# Tuning an antibody Fv against the protease Prp

The target is ribosomal processing cysteine protease Prp from Alicyclobacillaceae.

Target sequence: MIQLDVYEQAGRIRRFTVRGHAGAGPAGRDIVCAAVSALVLNAINSCEVLLGCPLAVDDDGETLVCEVPAGTRDPEGVQLLLESMVFGVKQTADAHPRHVAVRTRSV

Starting Fv, with heavy (HC) and light (LC) chains each numbered sequentially: VH: QVQLQQWGAGLLKPSETLSLTCAVYGGSFSGYLWSWIRQPPGKGLEWIGEINNKGITNYNPSLKSRVTMSVDTSKNQFSLKVSSVTAADTAVYFCAREDRDILALDVWGKGTTVTVSS VL: QSVLTQPPSASGTPGQRVSISCSGSSSNIGRNNVWWYQQLPGTAPKLLIFDNDERPSGVPDRFSGSKSGTSASLAISGLRSEDEADYYCAADDDSLVGHVFGTGTKVTVL

Computed backbone of the complex, before any changes:
Amino acid sequence: MIQLDVYEQAGRIRRFTVRGHAGAGPAGRDIVCAAVSALVLNAINSCEVLLGCPLAVDDDGETLVCEVPAGTRDPEGVQLLLESMVFGVKQTADAHPRHVAVRTRSV
Amino acid sequence: QVQLQQWGAGLLKPSETLSLTCAVYGGSFSGYLWSWIRQPPGKGLEWIGEINNKGITNYNPSLKSRVTMSVDTSKNQFSLKVSSVTAADTAVYFCAREDRDILALDVWGKGTTVTVSS
Amino acid sequence: QSVLTQPPSASGTPGQRVSISCSGSSSNIGRNNVWWYQQLPGTAPKLLIFDNDERPSGVPDRFSGSKSGTSASLAISGLRSEDEADYYCAADDDSLVGHVFGTGTKVTVL
Repeated sequence: MIQLDVYEQAGRIRRFTVRGHAGAGPAGRDIVCAAVSALVLNAINSCEVLLGCPLAVDDDGETLVCEVPAGTRDPEGVQLLLESMVFGVKQTADAHPRHVAVRTRSV
Repeated sequence: QVQLQQWGAGLLKPSETLSLTCAVYGGSFSGYLWSWIRQPPGKGLEWIGEINNKGITNYNPSLKSRVTMSVDTSKNQFSLKVSSVTAADTAVYFCAREDRDILALDVWGKGTTVTVSS
Repeated sequence: QSVLTQPPSASGTPGQRVSISCSGSSSNIGRNNVWWYQQLPGTAPKLLIFDNDERPSGVPDRFSGSKSGTSASLAISGLRSEDEADYYCAADDDSLVGHVFGTGTKVTVL
């Protein structure tokens, strides 16, 4: 199962993690994994390229960790792109509930 | 508090169709997965399948050919059918809710004993 | 069929620590979180542990879970007569795309 964990502070996304095995799996899982990866990478890359706001990313091949750096110059734009990502992954989870899960935690 | 109330016929003959219903009280039907689990006498738990409020299902592969689940969102109910029953289908059947934040079956019905005569 | 193996029984005297193993594979425990359910005699199962080691509200802290590799463990410290029950581990299995339960362990308080 692909698992997106979203960490919020004062209602704003500060950090998220994506866990799950990429590449190998049952029929249909590869398509779902690709959909989640595209949503996640689009959000990260759009923050950097479109807003000039690079995110702090660490990917060990099993878990991707992404954080919003302190002092980000466009916090509202970054928040919108991250909320759009979470919305898209939630819709994917609704369609594929045993392949994708989304959890939100307050920090 | 969310409560699950379940009902259905408890005594069946071989080849009949088992039919059980679970009603959800005191909580939202959307945003959860709704599951059926069975337990044969003196044996362990077996997951049968799950359904969401949009009718999307996942079934235990060993049972998939005989299992159908459905939802009635207007009544906050979900149902299980098991076709072509045999004595091996004799069990206590539970309905349960999966909370998507903890990914666990956090609310269970009380169970319905189903006996298939030999 | 279940792919999670548990010992069929475990026992202890009041106040002792009892541990229950759960042996799985890379397709389930190795990749996914583990849950534990308690089933008191004649009742429905109750969620005891989620996310390997987290307790829901109302579960005493003498119940603890752990996971290492493809195996998980439930520990009951300060064993009490009311802990006499069947205990099941559970996990998602990525190859089956579904839930699997352990074989179950009957805990007896001597």

All structures and binding outcomes here come from computational prediction, not from measurement.

## Around target P97 and R98

Step 1 is HC E50R, replacing a CDR-H2 glutamate that forms a salt bridge with target R98. Predicted binding deteriorates sharply against the starting design, which remains the reference. The variant cannot be placed reliably on the target, probably because an attractive charge pair becomes two repelling arginines.

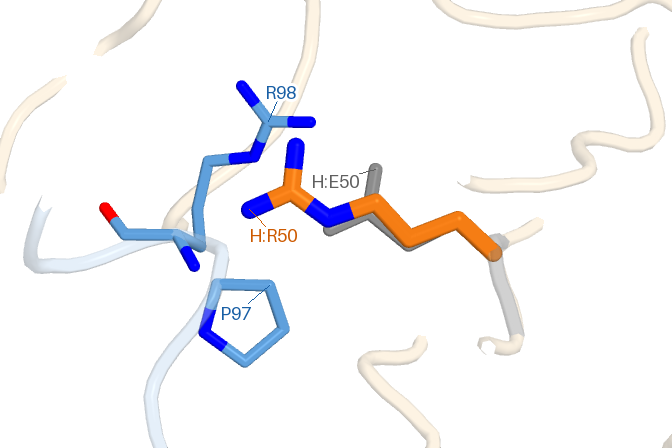
HC E50R is overlaid on the earlier pose near target P97 and R98, with the old side chain gray, the new one orange and target residues blue. Only one of the repeated predictions is pictured each time, with dashes for its possible hydrogen bonds; the text goes by what most predictions agree on, which may be fewer bonds.

Step 2, HC R100L, changes a CDR-H3 arginine that hydrogen-bonds to the backbone of target P97 and V100 while sitting near the similarly charged target R98. The substitution is predicted to weaken binding greatly. No dependable pose emerges. Leucine's side chain cannot make those bonds, which likely matter more than relieving the repulsion.

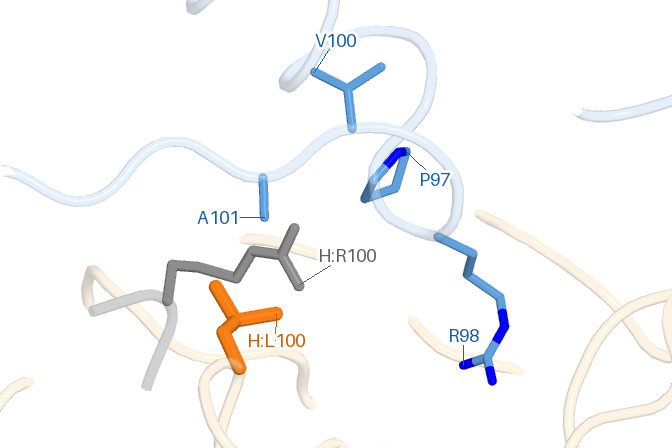
HC R100L is shown with target P97, R98, V100 and A101.

Step 3 makes HC I56W in CDR-H2, where isoleucine rests against target P97. The predicted effect is weaker binding. The complex's geometry is uncertain, but the indole may be too bulky here.

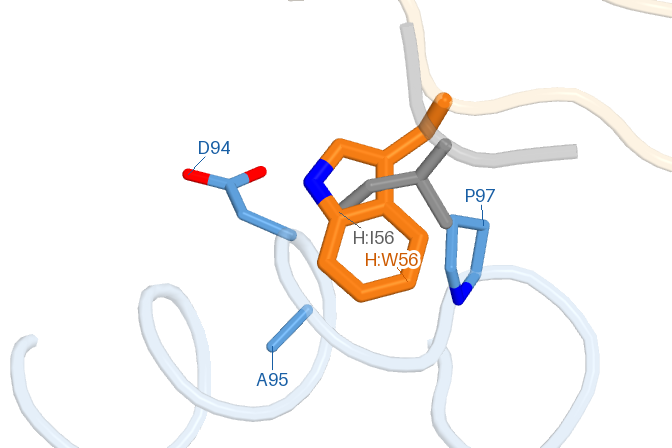
HC I56W is shown with target D94, A95 and P97.

## CDR-H3 and the neighbouring HC loops

Step 4 is HC D101Q, at a CDR-H3 aspartate that only grazes target V102 and R103. This variant is predicted to bind better and becomes the reference. Glutamine hydrogen-bonds to the backbone of target V102 and T104 and lies against target R103. Its extra reach and its amide, which both donates and accepts hydrogen bonds, probably suit this strand's backbone.

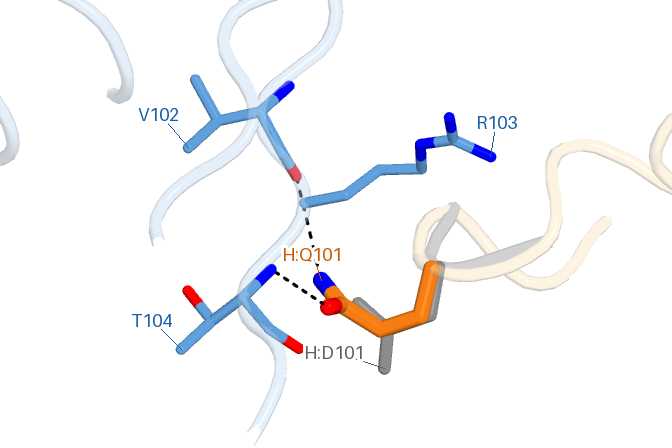
HC D101Q is shown with target V102, R103 and T104.

Step 5, HC I56F, returns to the isoleucine on target P97. The modelled interaction loses strength against the reference. Phenylalanine contacts target A95 instead, while HC Q101 loses its bond to target V102 and LC D94 loses a salt bridge with target R29. As with tryptophan, an aromatic ring seems to fit poorly.

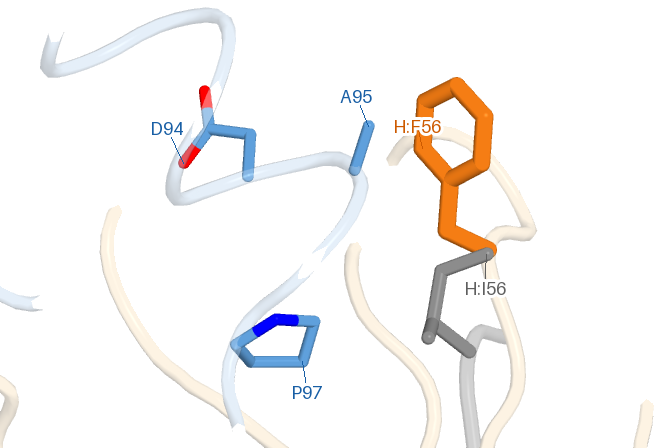
HC I56F is shown with target D94, A95 and P97.

Step 6 makes HC L103Y in CDR-H3, where leucine packs against target Q3 and A101. Computed binding deteriorates severely. No convincing arrangement is found, so it is only an inference that tyrosine is too large or polar for this spot.

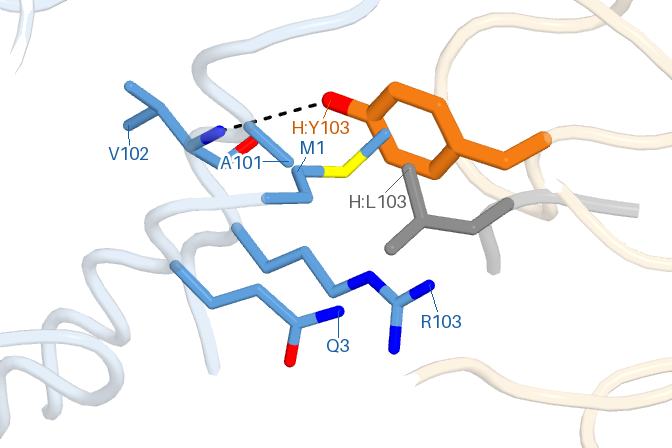
HC L103Y is shown with target M1, Q3 and A101 through R103.

Step 7, HC F29L, alters a CDR-H1 residue with no consistent target contact. It leaves predicted binding essentially unchanged and is not kept. Leucine makes no lasting contact either, which probably explains the indifference.

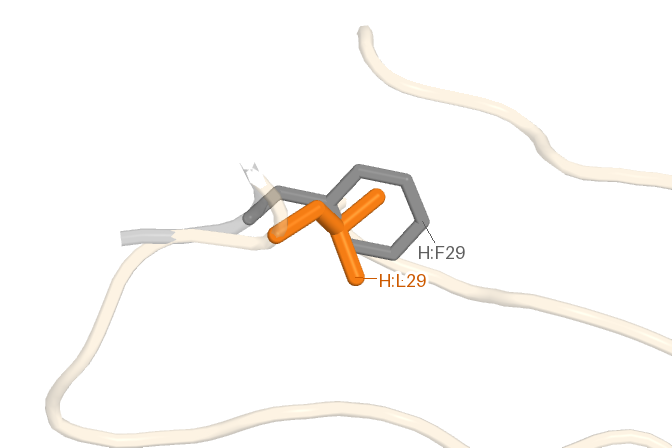
HC F29L is shown with no target residue near enough to draw.

Step 8 combines HC E98Q and HC R100K in CDR-H3. The glutamate pairs with target R98, and the arginine bonds to the backbone of target P97 and V100. Binding is expected to get much weaker. The variant has no trustworthy pose. Glutamine removes a charge and lysine offers fewer hydrogen-bonding options, so either or both could be responsible.

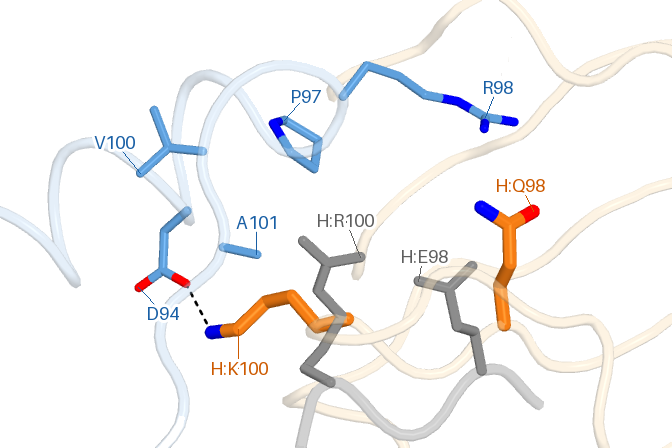
HC E98Q and HC R100K are shown with target D94, P97, R98, V100 and A101.

Step 9, HC E98D, shortens that same acidic partner of target R98. The variant is predicted to bind about as well, so the reference keeps glutamate. Aspartate preserves the salt bridge, suggesting that charge matters more than length. Elsewhere, added packing against target R98 and M1 may offset lost bonds to target V100 and R29.

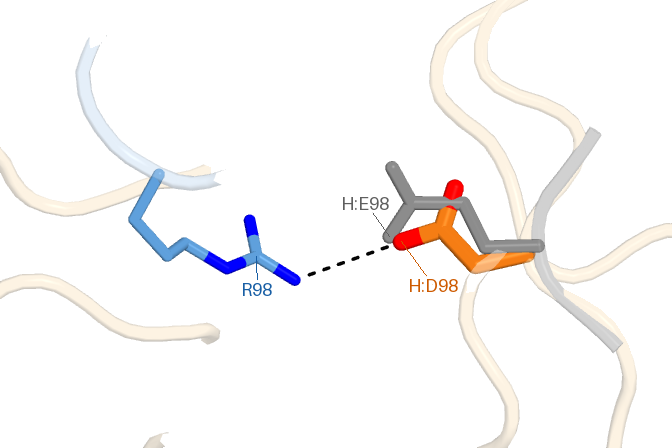
HC E98D is shown with target R98.

## CDR-L3 and CDR-H2

Step 10 is LC G98A, at a CDR-L3 glycine that brushes target R98. The modelled interaction gains strength, and this variant becomes the reference. Alanine itself makes no persistent contact. However, HC E50 now packs against target R98, HC R100 packs against target P97, and LC N32 bonds to the backbone of target M1. HC K54 loses its salt bridge to target D94, and HC I56 slips off target P97. The benefit looks indirect, perhaps through a stiffer loop.

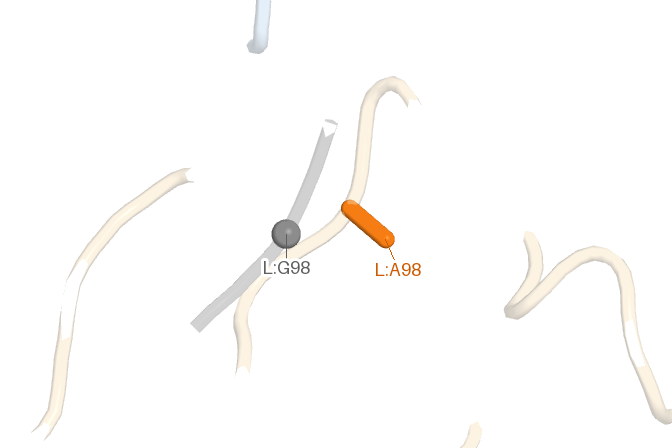
LC G98A is shown with no target residue near enough to draw.

Step 11, HC I56V, trims an isoleucine that now only skims target D94 and A95. Predicted binding remains comparable, and the reference stands. Valine contacts target P97 and HC K54 regains its salt bridge, but some packing against target R98 and M1 disappears. A small branched side chain appears acceptable where aromatics are not.

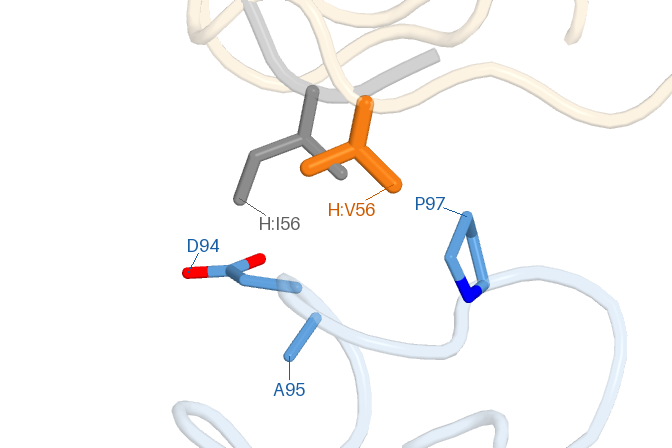
HC I56V is shown with target D94, A95 and P97.

Step 12 pairs HC E50D with LC H99V. The glutamate packs against target R98 and forms a salt bridge with it, while the CDR-L3 histidine hardly reaches that arginine. Together they strengthen predicted binding, and both enter the reference. Aspartate keeps the salt bridge, and valine remains marginal. HC K54 and HC I56 recover their contacts with target D94 and P97, and HC L103 gains packing against target R103. Meanwhile, HC R100 loses packing against target P97, as does LC D92 against target R98. The smaller side chains may let the loops settle better, though neither can be credited alone.

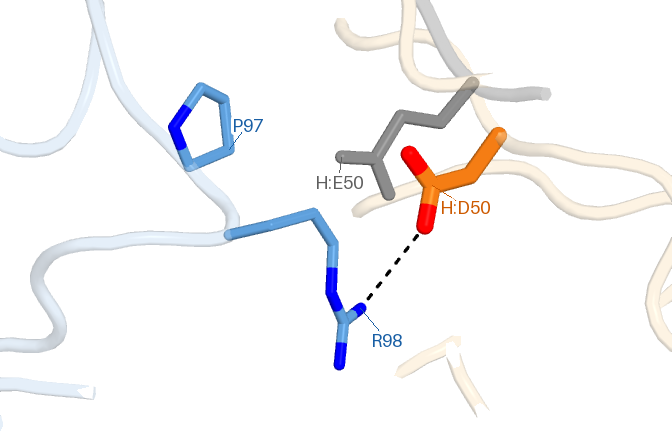
HC E50D is shown with target P97 and R98.

## Around target R98 and R103

Step 13 combines HC E98W, at the salt bridge to target R98, with HC I102Q, at a CDR-H3 residue lightly touching target R103. The expected effect is that binding gets weaker. Tryptophan only grazes target R98, and glutamine holds no steady contact. HC R100 gives up its bond to target P97 and replaces HC K54 as the partner of target D94. Losing the acid is a plausible cause, although the substitutions are not separated.

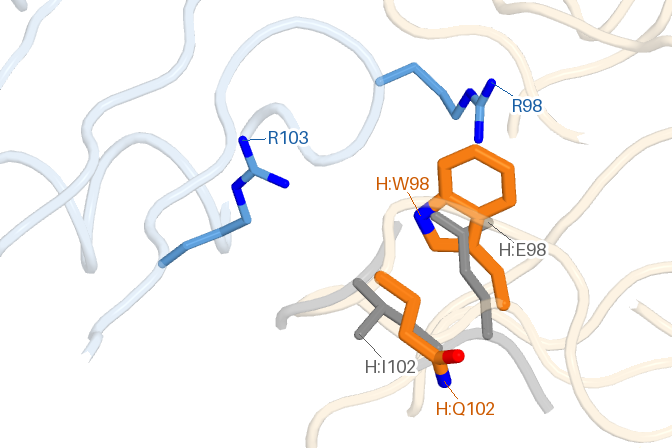
HC E98W and HC I102Q are shown with target R98 and R103.

Step 14, LC D92V, replaces a CDR-L3 aspartate that lies against target M1 and forms a salt bridge with target R98. This variant is predicted to bind worse. Valine keeps just a glancing contact with the arginine, which suggests that this acid contributes even with the HC acids present.

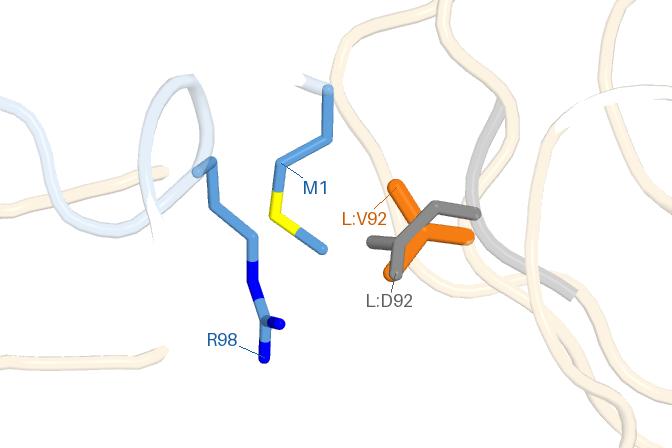
LC D92V is shown with target M1 and R98.

Step 15 makes HC E98Q and HC I102S, again changing the acid paired with target R98 and the isoleucine brushing target R103. The computed interaction loses a great deal of strength. Glutamine hydrogen-bonds to target R98, and serine stays peripheral. HC R100 leaves the backbone of target P97 and V100 for a salt bridge with target D94. HC E98 may therefore help position HC R100, but the paired substitution leaves that uncertain.

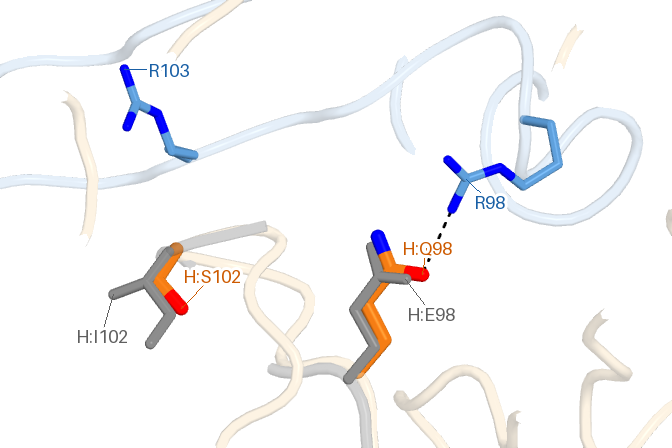
HC E98Q and HC I102S are shown with target R98 and R103.

Step 16 combines HC L33W, at a CDR-H1 leucine against target P97, with HC L103Y, at the leucine against target Q3, A101 and R103. Predicted binding deteriorates sharply. The Fv shifts, with tryptophan contacting target A95 and P97 and tyrosine lying along target A101 through R103. They hydrogen-bond to the backbone of target D94 and V102, respectively, and the LC gains contacts with target Q3 and R103. Yet HC N52, K54 and I56 lose their hold on target D94 and P97. The larger rings probably make their contacts at the expense of CDR-H2.

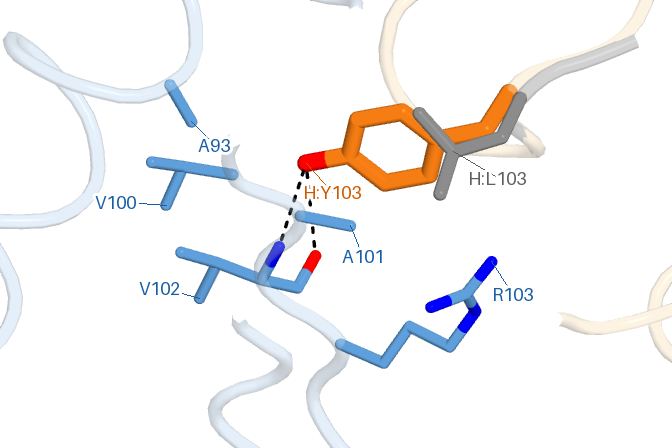
HC L103Y is shown near target A93 and V100 through R103, with the old binder overlaid on the new pose.

## What Prp wants from a binder

The best design is the reference from step 12, carrying HC E50D, HC D101Q, LC G98A and LC H99V. It is predicted to bind far better than the start, with a confidently modelled interface.

Final sequence: VH: QVQLQQWGAGLLKPSETLSLTCAVYGGSFSGYLWSWIRQPPGKGLEWIGDINNKGITNYNPSLKSRVTMSVDTSKNQFSLKVSSVTAADTAVYFCAREDRQILALDVWGKGTTVTVSS VL: QSVLTQPPSASGTPGQRVSISCSGSSSNIGRNNVWWYQQLPGTAPKLLIFDNDERPSGVPDRFSGSKSGTSASLAISGLRSEDEADYYCAADDDSLVAVVFGTGTKVTVL

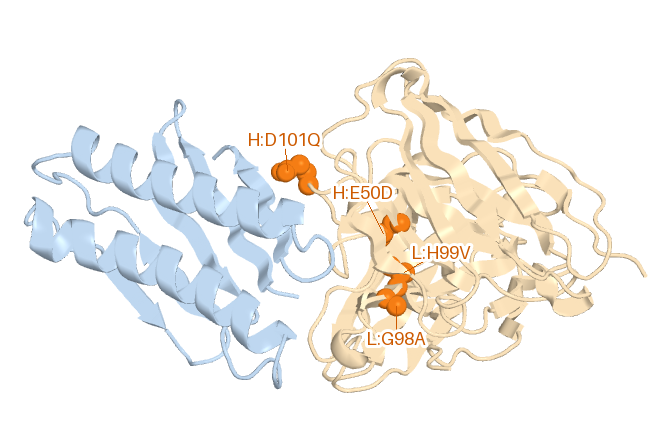
The final complex shows the target in pale blue and the binder in pale orange, with side chains that differ from the start as orange spheres.

The predictions favor surrounding target R98 with acids at HC 50, HC 98 and LC 92, with either aspartate or glutamate tolerated at the HC positions. They also favor side chains that hydrogen-bond to the target backbone: arginine at HC 100 for target P97 and V100, and glutamine at HC 101 for target V102 and T104. Salt bridges from HC K54 to target D94 and from LC D51 to target R103 and R105 are also modelled, though no step tests them directly.

For packing, the predictions prefer modest aliphatic residues: leucine at HC 103, isoleucine or valine at HC 56 and, less certainly, leucine at HC 33. Alanine is favored over glycine at LC 98, and valine at LC 99 is favored together with HC D50. The predictions argue against neutralizing or reversing the acids around target R98, replacing HC R100, or putting aromatic rings at the packing positions.